# Fitting a nanobody to a PhoD-like phosphatase domain

The surface covered by this nanobody is a patch of strands and loops, with hydrophobic side chains bordered by charged ones. It belongs to a PhoD-like phosphatase metallophosphatase domain-containing protein from leotiomyceta.

Target sequence: MQPFWNYHGNANPPSEYGVDKTYYTFRYQGVAFFVLDTRRYRSDNAMVDGPEKTMLGATQLAALKEWLTAESDWKVVVSSVPFTRNWRGPDSADSWSGFLWERDSILDIMKQNGGAVILSGDRHEHATTMFPAKAKGDKPVIEFSTSPLNQFYEPFDRFHKEIEETDVSIYSHPWGSSKFGKVTFDTSQAGRLLVHYDLVVDGVKVWEYDWEAQRY

Starting nanobody: EVQLVESGGGLVQPGGSLRLSCAASGSDFTILFTAWYRQAPGKGRELVAGITSKGRTNYADSVKGRFTISRDNAKNTLYLQMNSLRPEDTAVYYCAFILRDGDDGYAYVYWGQGTLVTVSS

Co-folded model of the target and the binder:
Amino acid sequence: MQPFWNYHGNANPPSEYGVDKTYYTFRYQGVAFFVLDTRRYRSDNAMVDGPEKTMLGATQLAALKEWLTAESDWKVVVSSVPFTRNWRGPDSADSWSGFLWERDSILDIMKQNGGAVILSGDRHEHATTMFPAKAKGDKPVIEFSTSPLNQFYEPFDRFHKEIEETDVSIYSHPWGSSKFGKVTFDTSQAGRLLVHYDLVVDGVKVWEYDWEAQRY
Amino acid sequence: EVQLVESGGGLVQPGGSLRLSCAASGSDFTILFTAWYRQAPGKGRELVAGITSKGRTNYADSVKGRFTISRDNAKNTLYLQMNSLRPEDTAVYYCAFILRDGDDGYAYVYWGQGTLVTVSS
Repeated sequence: MQPFWNYHGNANPPSEYGVDKTYYTFRYQGVAFFVLDTRRYRSDNAMVDGPEKTMLGATQLAALKEWLTAESDWKVVVSSVPFTRNWRGPDSADSWSGFLWERDSILDIMKQNGGAVILSGDRHEHATTMFPAKAKGDKPVIEFSTSPLNQFYEPFDRFHKEIEETDVSIYSHPWGSSKFGKVTFDTSQAGRLLVHYDLVVDGVKVWEYDWEAQRY
Repeated sequence: EVQLVESGGGLVQPGGSLRLSCAASGSDFTILFTAWYRQAPGKGRELVAGITSKGRTNYADSVKGRFTISRDNAKNTLYLQMNSLRPEDTAVYYCAFILRDGDDGYAYVYWGQGTLVTVSS
């Protein structure tokens, strides 16, 4: 006999994907969340990037792709490492920049289905990155990547300076300071998700950005 | 189709000034974000300055106090006033517009062709 678990928030029972799974979904006020586990199921960071290298493992990846396609609510993907390849130097294999084949396959699905936003965190910097749509009918994806605490040294401000055209930097705050992001999701008008992001550094709002998520 | 035309680059001595312009033409659209990026020889492209649809500006630390971004919404033209230029500002400068297309309602990124700024004695 297999127990059924319903998971509708952060204080809810274990993952609906299984009692031994550490990735899960929940909903809040018209927004659906998929919380990734980027640590437990991944390939060795040193493995050469390609179709065989996985951040999520085959089972989690399949669950995420099915969710992105089937979920009709506005979607938020939560990642403990940034999706942007602009994050930290050319050898930053611990983030999605070391897993670009899989990252791009996930981004393609997000762009094809629309209505998706990425929230991520690294313990060092903030970046607001847009992943542009290049095919007609695809939708761009926004990422807000913010660490609640930051540690830095002299060359630190150079790690996110250079960008790729595939990962359009809108804003970055590379300095080590106490920072957090406040994300506001406004679903009050039917068929629209307005995302407002405030970046607070040392108690002061230093950046804000409005994004309208696109579903169709 | 939307097209961006950049101008205002050139050769200038250290301490000099240049003003870059980027005009968007084409079909019906709404501006969501506009910015200047630059790419020095042998380096990657970097964000120089951006201005949001609501007029909030941001600047790379290396240009704060020297560069000013602005936009004329009536002319759909983005500007970068560059003062106190230094040799390390030498780069190809690209404008980028994030626009909502009036036909399909989707947001797209458009890049200018690039304009060379050389700061040398």

Numbering is sequential along each chain, and residues are the binder's unless marked as the target's. Initially, binder loops CDR1 and CDR3 meet target I170, CDR2 lies along target W207 to D210, and the framework touches target I163 and E165. All structures and binding outcomes here are computed, not measured.

Each variant is made from, and compared with, the best design so far.

## 1. F33A+Y108Q

This pair is predicted to be strongly deleterious. F33 in CDR1 rests against target I170, while Y108 in CDR3 only grazes the target. The variant cannot be placed reliably. Alanine probably leaves a hydrophobic gap, although the glutamine may contribute too.

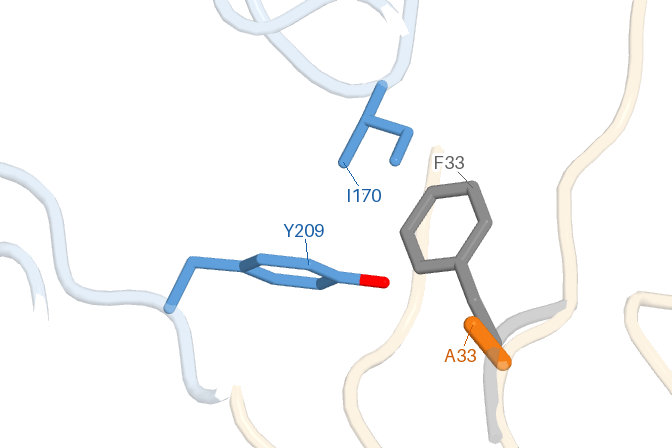
F33A overlaid on the earlier pose, with the old side chain gray, the new one orange, and target I170 and Y209 blue. In every panel, a dashed line is a polar contact in that particular model; some don't hold up in repeat predictions, and the text doesn't count them.

## 2. K54R+Y106F+A107E

Predicted binding is improved. In CDR2, R54 keeps lysine's salt bridge to target D210 and adds one to target E208, as arginine's broad charged group allows. In CDR3, F106 loses touch with target Y216, while E107 stays against target P140 and gains a hydrogen bond to target W211. Elsewhere, F33 now reaches target Y209. The added contacts plausibly explain the gain, and all three changes are carried forward.

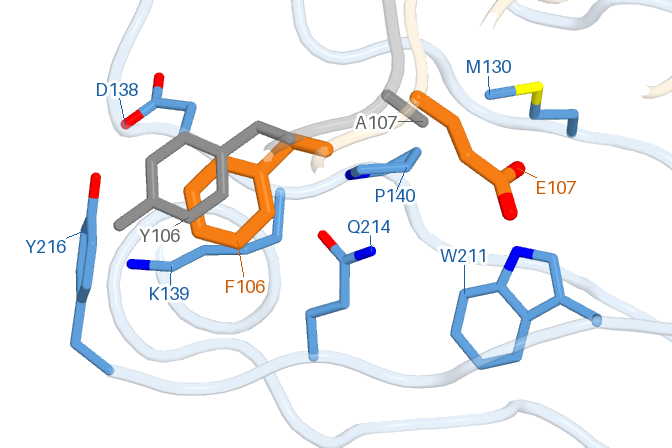
Y106F+A107E beside target K139, P140, W211 and Y216.

## 3. F33V+R100G

The variant is a much poorer predicted binder, with no dependable docking position. F33 normally spans target I170 and Y209, and R100 in CDR3 pairs with target E212. Valine is probably too short to replace the ring, and glycine cannot form the salt bridge.

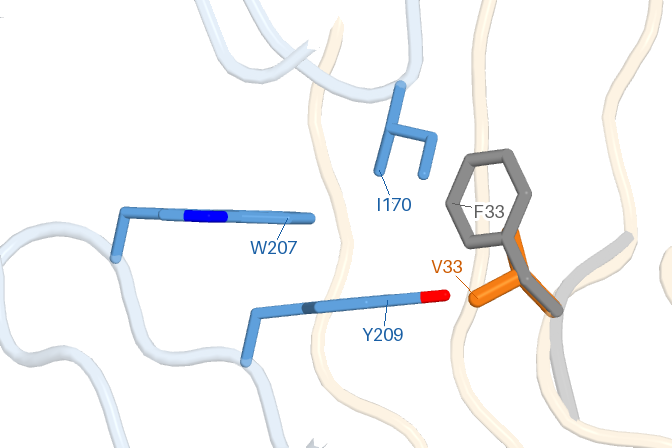
F33V overlaid on the earlier pose near target I170 and Y209.

## 4. I98L+R100K+D103R

These CDR3 changes sharply reduce predicted binding. Beforehand, I98 nestles against target M130 and I170, R100 pairs with target E212, and D103 has no lasting partner. The first two changes preserve chemical character but alter shape, and the third reverses a charge. Without a trustworthy complex, the cause remains open.

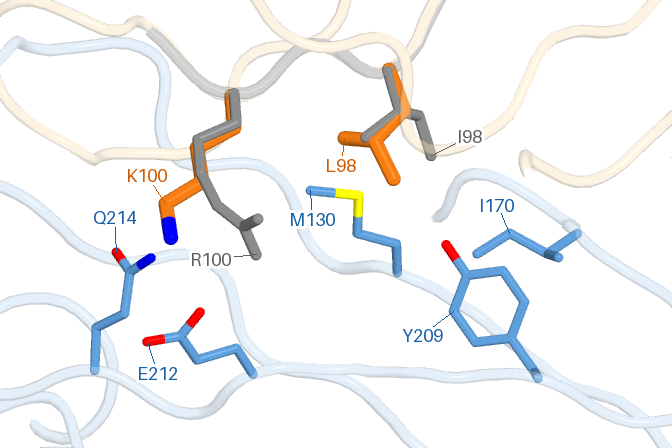
I98L+R100K overlaid on the earlier pose near target M130, I170 and E212.

## 5. L32R+R56V

The combination is predicted to be beneficial. R56 in CDR2 forms a salt bridge with target E208 but also sits near the positive target K205. Valine gives up both attraction and repulsion while still touching target W207 and E208. In CDR1, R32 brushes target Y209, D210 and W211, where leucine has no steady contact. Positive charge may be better placed here, and both changes are kept.

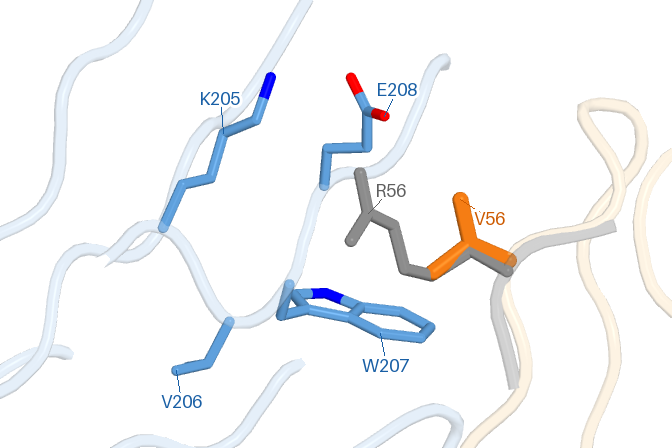
R56V beside target K205, W207 and E208.

## 6. R100K+D101K

Predicted binding is reduced. Within CDR3, K100 preserves the salt bridge to target E212, but K101 loses the one that aspartate makes with target K136. Reversing a charge near a target lysine is the likelier cause, although neither change is tested alone.

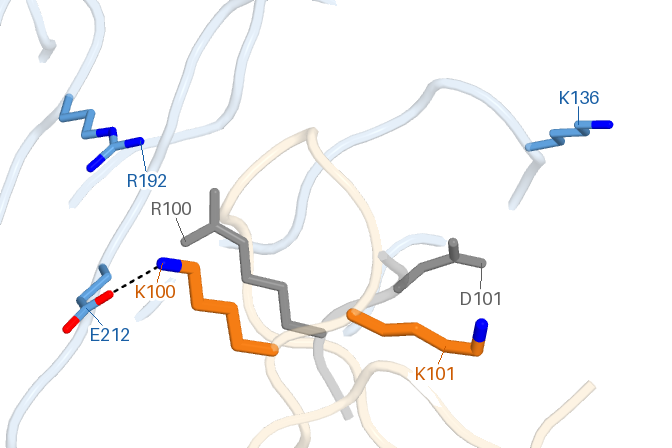
R100K+D101K with target K136, R192 and E212.

## 7. R32W+F106Q

The predicted effect is strongly deleterious, and no convincing complex emerges. Tryptophan puts neutral bulk where R32 skims target D210, and glutamine removes the CDR3 ring lying against target G137, K139 and Q214. These contacts do not show which change matters more.

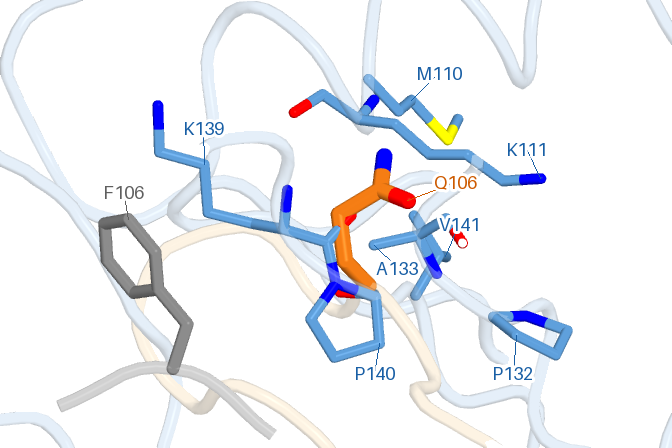
F106Q overlaid on the earlier pose near target K139 and P140.

## 8. R54Y+D104Y

This is a far poorer predicted binder. R54 pairs with target E208 and D210, whereas D104 in CDR3 hardly meets the target. The new arrangement is uncertain, but tyrosine cannot supply the positive charge that appears to suit this acidic strand.

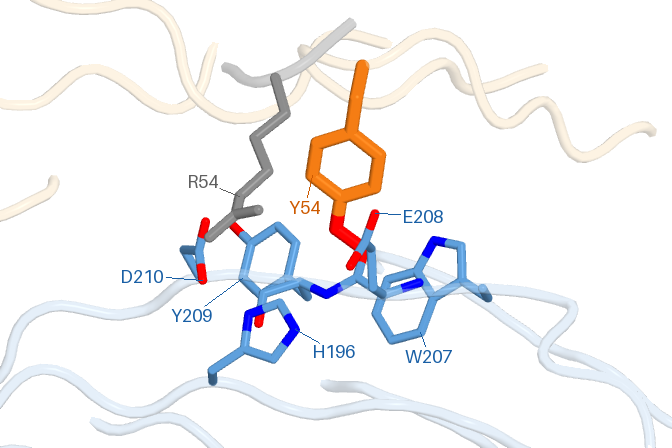
R54Y beside target E208 and D210.

## 9. D28T+F106T

Together, these changes improve predicted binding. F106 lies against target G137, K139 and Q214; the smaller T106 keeps only the lysine contact but adds a hydrogen bond to it. A well-placed hydroxyl may be worth more here than a broad ring. Position 28 in CDR1 has no steady contact before or after, though losing its charge could matter. Both changes join the best design so far.

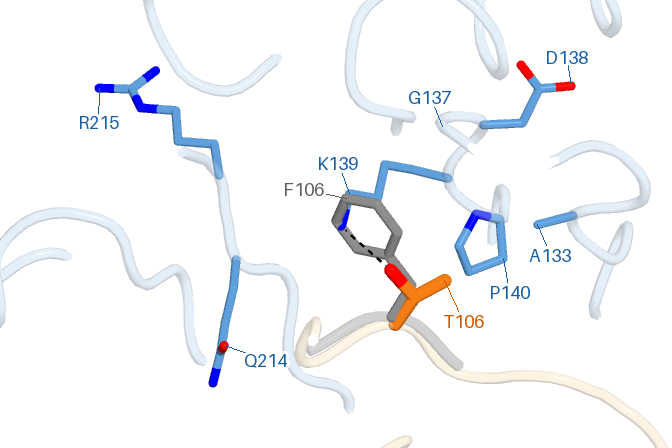
F106T with target G137, K139 and Q214.

## 10. T52Q+N58K+D104L

Predicted binding is greatly reduced. In CDR2, the compact T52 and N58 touch target Y209 and Y171 respectively, while D104 makes only glancing contacts. Longer side chains may crowd the target's rings, but the variant's placement is too uncertain to confirm this.

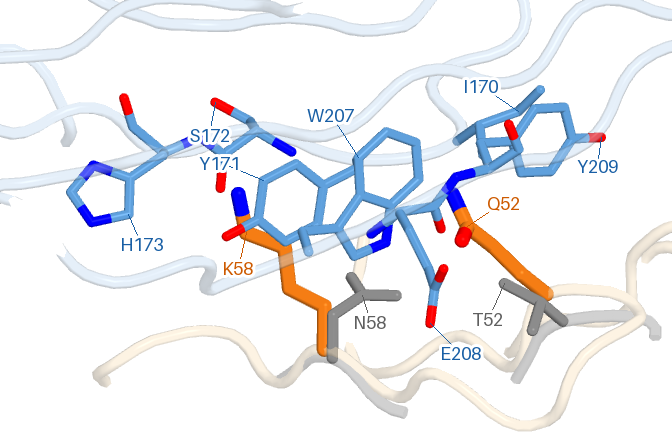
T52Q+N58K overlaid on the earlier pose near target Y171 and Y209.

## 11. G102L+T106F

This CDR3 pair is predicted to be deleterious. Phenylalanine spreads over target G137, K139 and Y216 but forfeits threonine's hydrogen bond. Position 102 has no regular partner as either residue, although replacing glycine could restrict the loop.

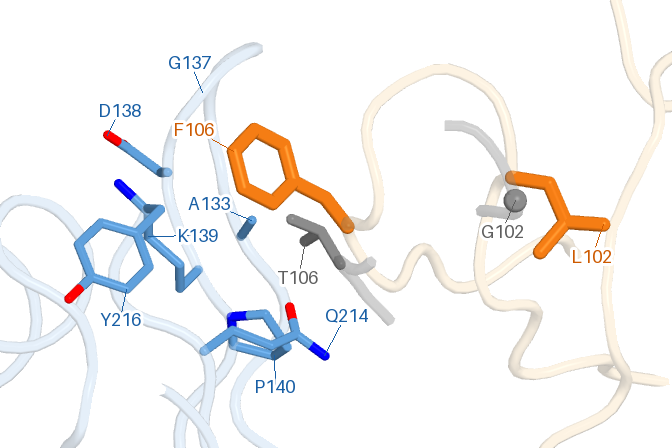
G102L+T106F with target G137, K139 and Y216.

## 12. T34S+T106F

The result is a poorer predicted binder. F106 again trades the hydrogen bond for wider contact, here with target G137, K139 and Q214. Neither residue at CDR1 position 34 steadily engages the target. Alongside variants 9 and 11, this suggests a preference for threonine at 106, though each comparison includes a second change.

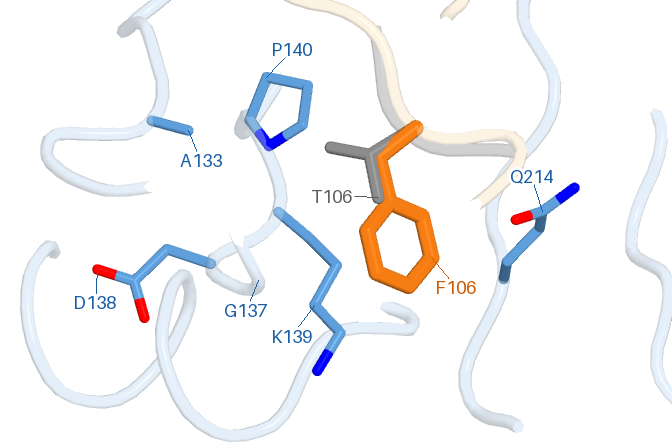
T106F beside target G137, K139 and Q214.

## 13. D104I+G105L

These neighboring CDR3 changes reduce predicted binding. L105 settles against target Q214, which glycine only grazes, but I104 loses aspartate's faint contacts and T106 no longer hydrogen-bonds to target K139. The added bulk may shift the loop, gaining one contact at a neighbor's expense.

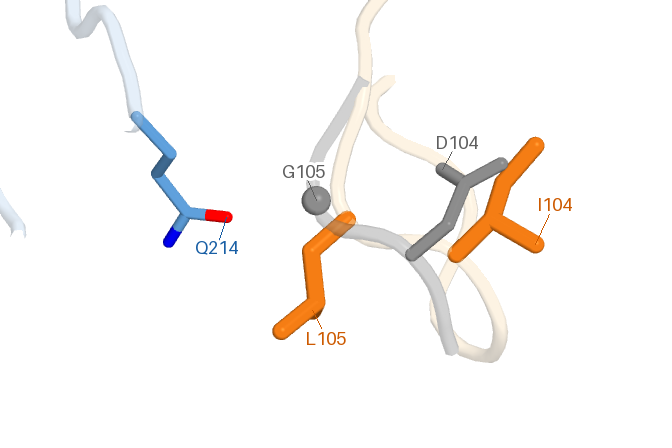
D104I+G105L near target Q214.

## 14. V56P+I98V

A large reduction in predicted binding follows. In CDR2, proline only skims target W207 and E208, where valine sits snugly. In CDR3, V98 is one carbon smaller than isoleucine and keeps target M130 but loses target I170. Looser packing at either site could account for the loss.

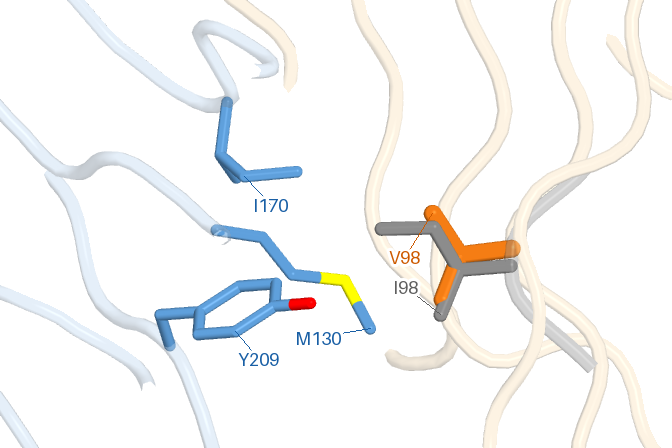
I98V with target M130, I170 and Y209.

## 15. R32L+F33M+I98W

The trio is predicted to be highly deleterious, leaving the binding geometry unresolved. Leucine cannot make the hydrogen bond that R32 now donates to the backbone of target D210. Flexible methionine and bulky tryptophan also replace both side chains covering target I170, probably spoiling their fit.

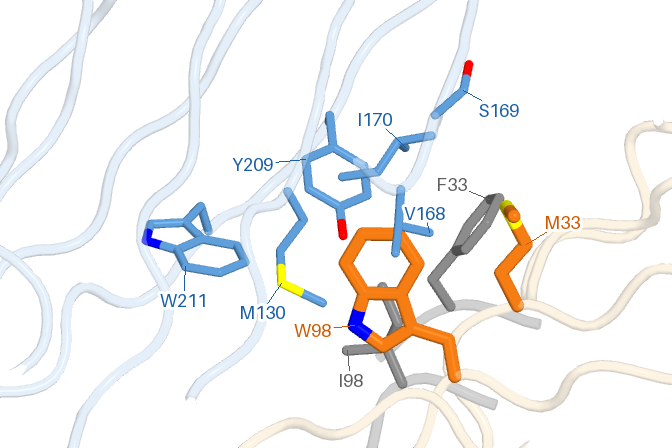
F33M+I98W around target M130, I170 and Y209.

## 16. E107R+Y108V

Predicted binding drops steeply, and no reliable complex is found. In CDR3, E107 lightly touches several target residues, including M130, P140 and W211, while Y108 leans on target A133. Arginine may fit poorly in size or charge, and valine may fall short of tyrosine's contact.

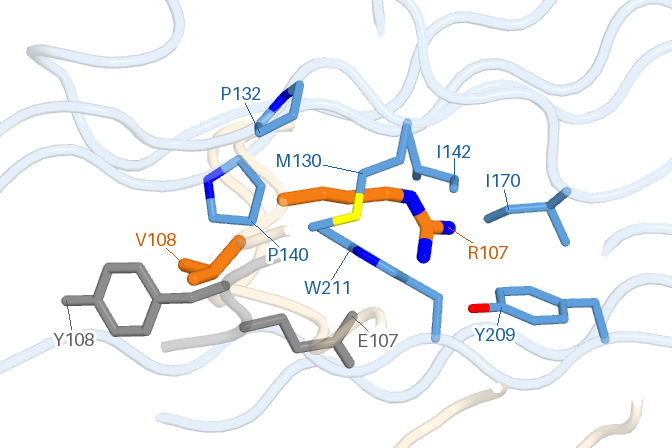
E107R+Y108V overlaid on the earlier pose near target M130, P140 and W211.

## 17. F33L+I98L

The double change gives a much poorer predicted binder with no well-defined position. F33 and I98 together cover target M130, I170 and Y209. Leucine keeps both sites hydrophobic but lacks phenylalanine's flat ring and branches differently from isoleucine, so shape appears to matter at one or both.

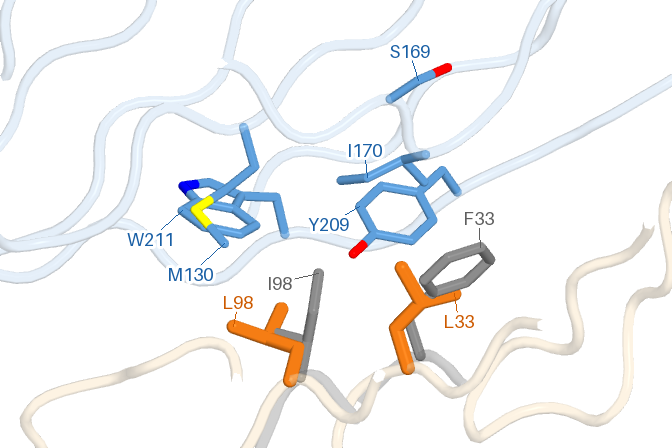
F33L+I98L around target M130, I170 and Y209.

## What this target wants from a binder

The best design overall is variant 9, a far better predicted binder than the start. It carries D28T+L32R+K54R+R56V+Y106T+A107E.

Final nanobody: EVQLVESGGGLVQPGGSLRLSCAASGSTFTIRFTAWYRQAPGKGRELVAGITSRGVTNYADSVKGRFTISRDNAKNTLYLQMNSLRPEDTAVYYCAFILRDGDDGTEYVYWGQGTLVTVSS

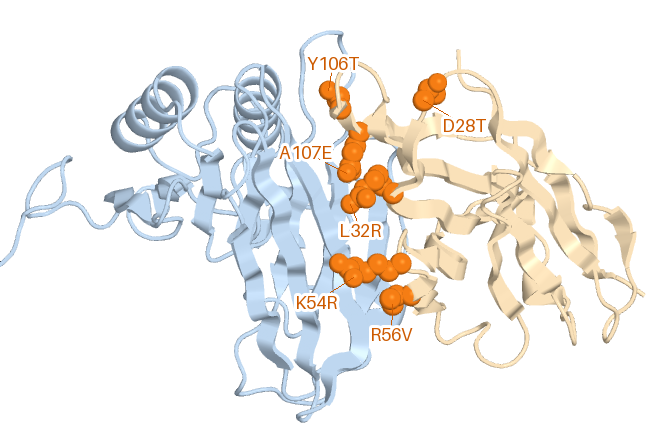
The final complex, with the target pale blue, the binder pale orange and side chains that differ from the start as orange spheres.

The predictions favor a closely fitted hydrophobic center, with aromatic F33 and branched I98 over target M130, I170 and Y209. V109 and framework Y37, R45 and W111 extend the interface, but are never varied.

Around this center, they favor positive R32 and R54 near target D210, R100 opposite target E212, and acidic D101. Compact T52, V56 and N58 appear to suit the target's aromatic strands, and the small, hydrogen-bonding T106 suits target K139.

The predictions argue against reshaping the central pair, lengthening positions 52 and 58, adding bulk at positions 102 to 105, and reversing the charge at 101 or 107. Because every variant combines changes, each single-position preference remains an inference.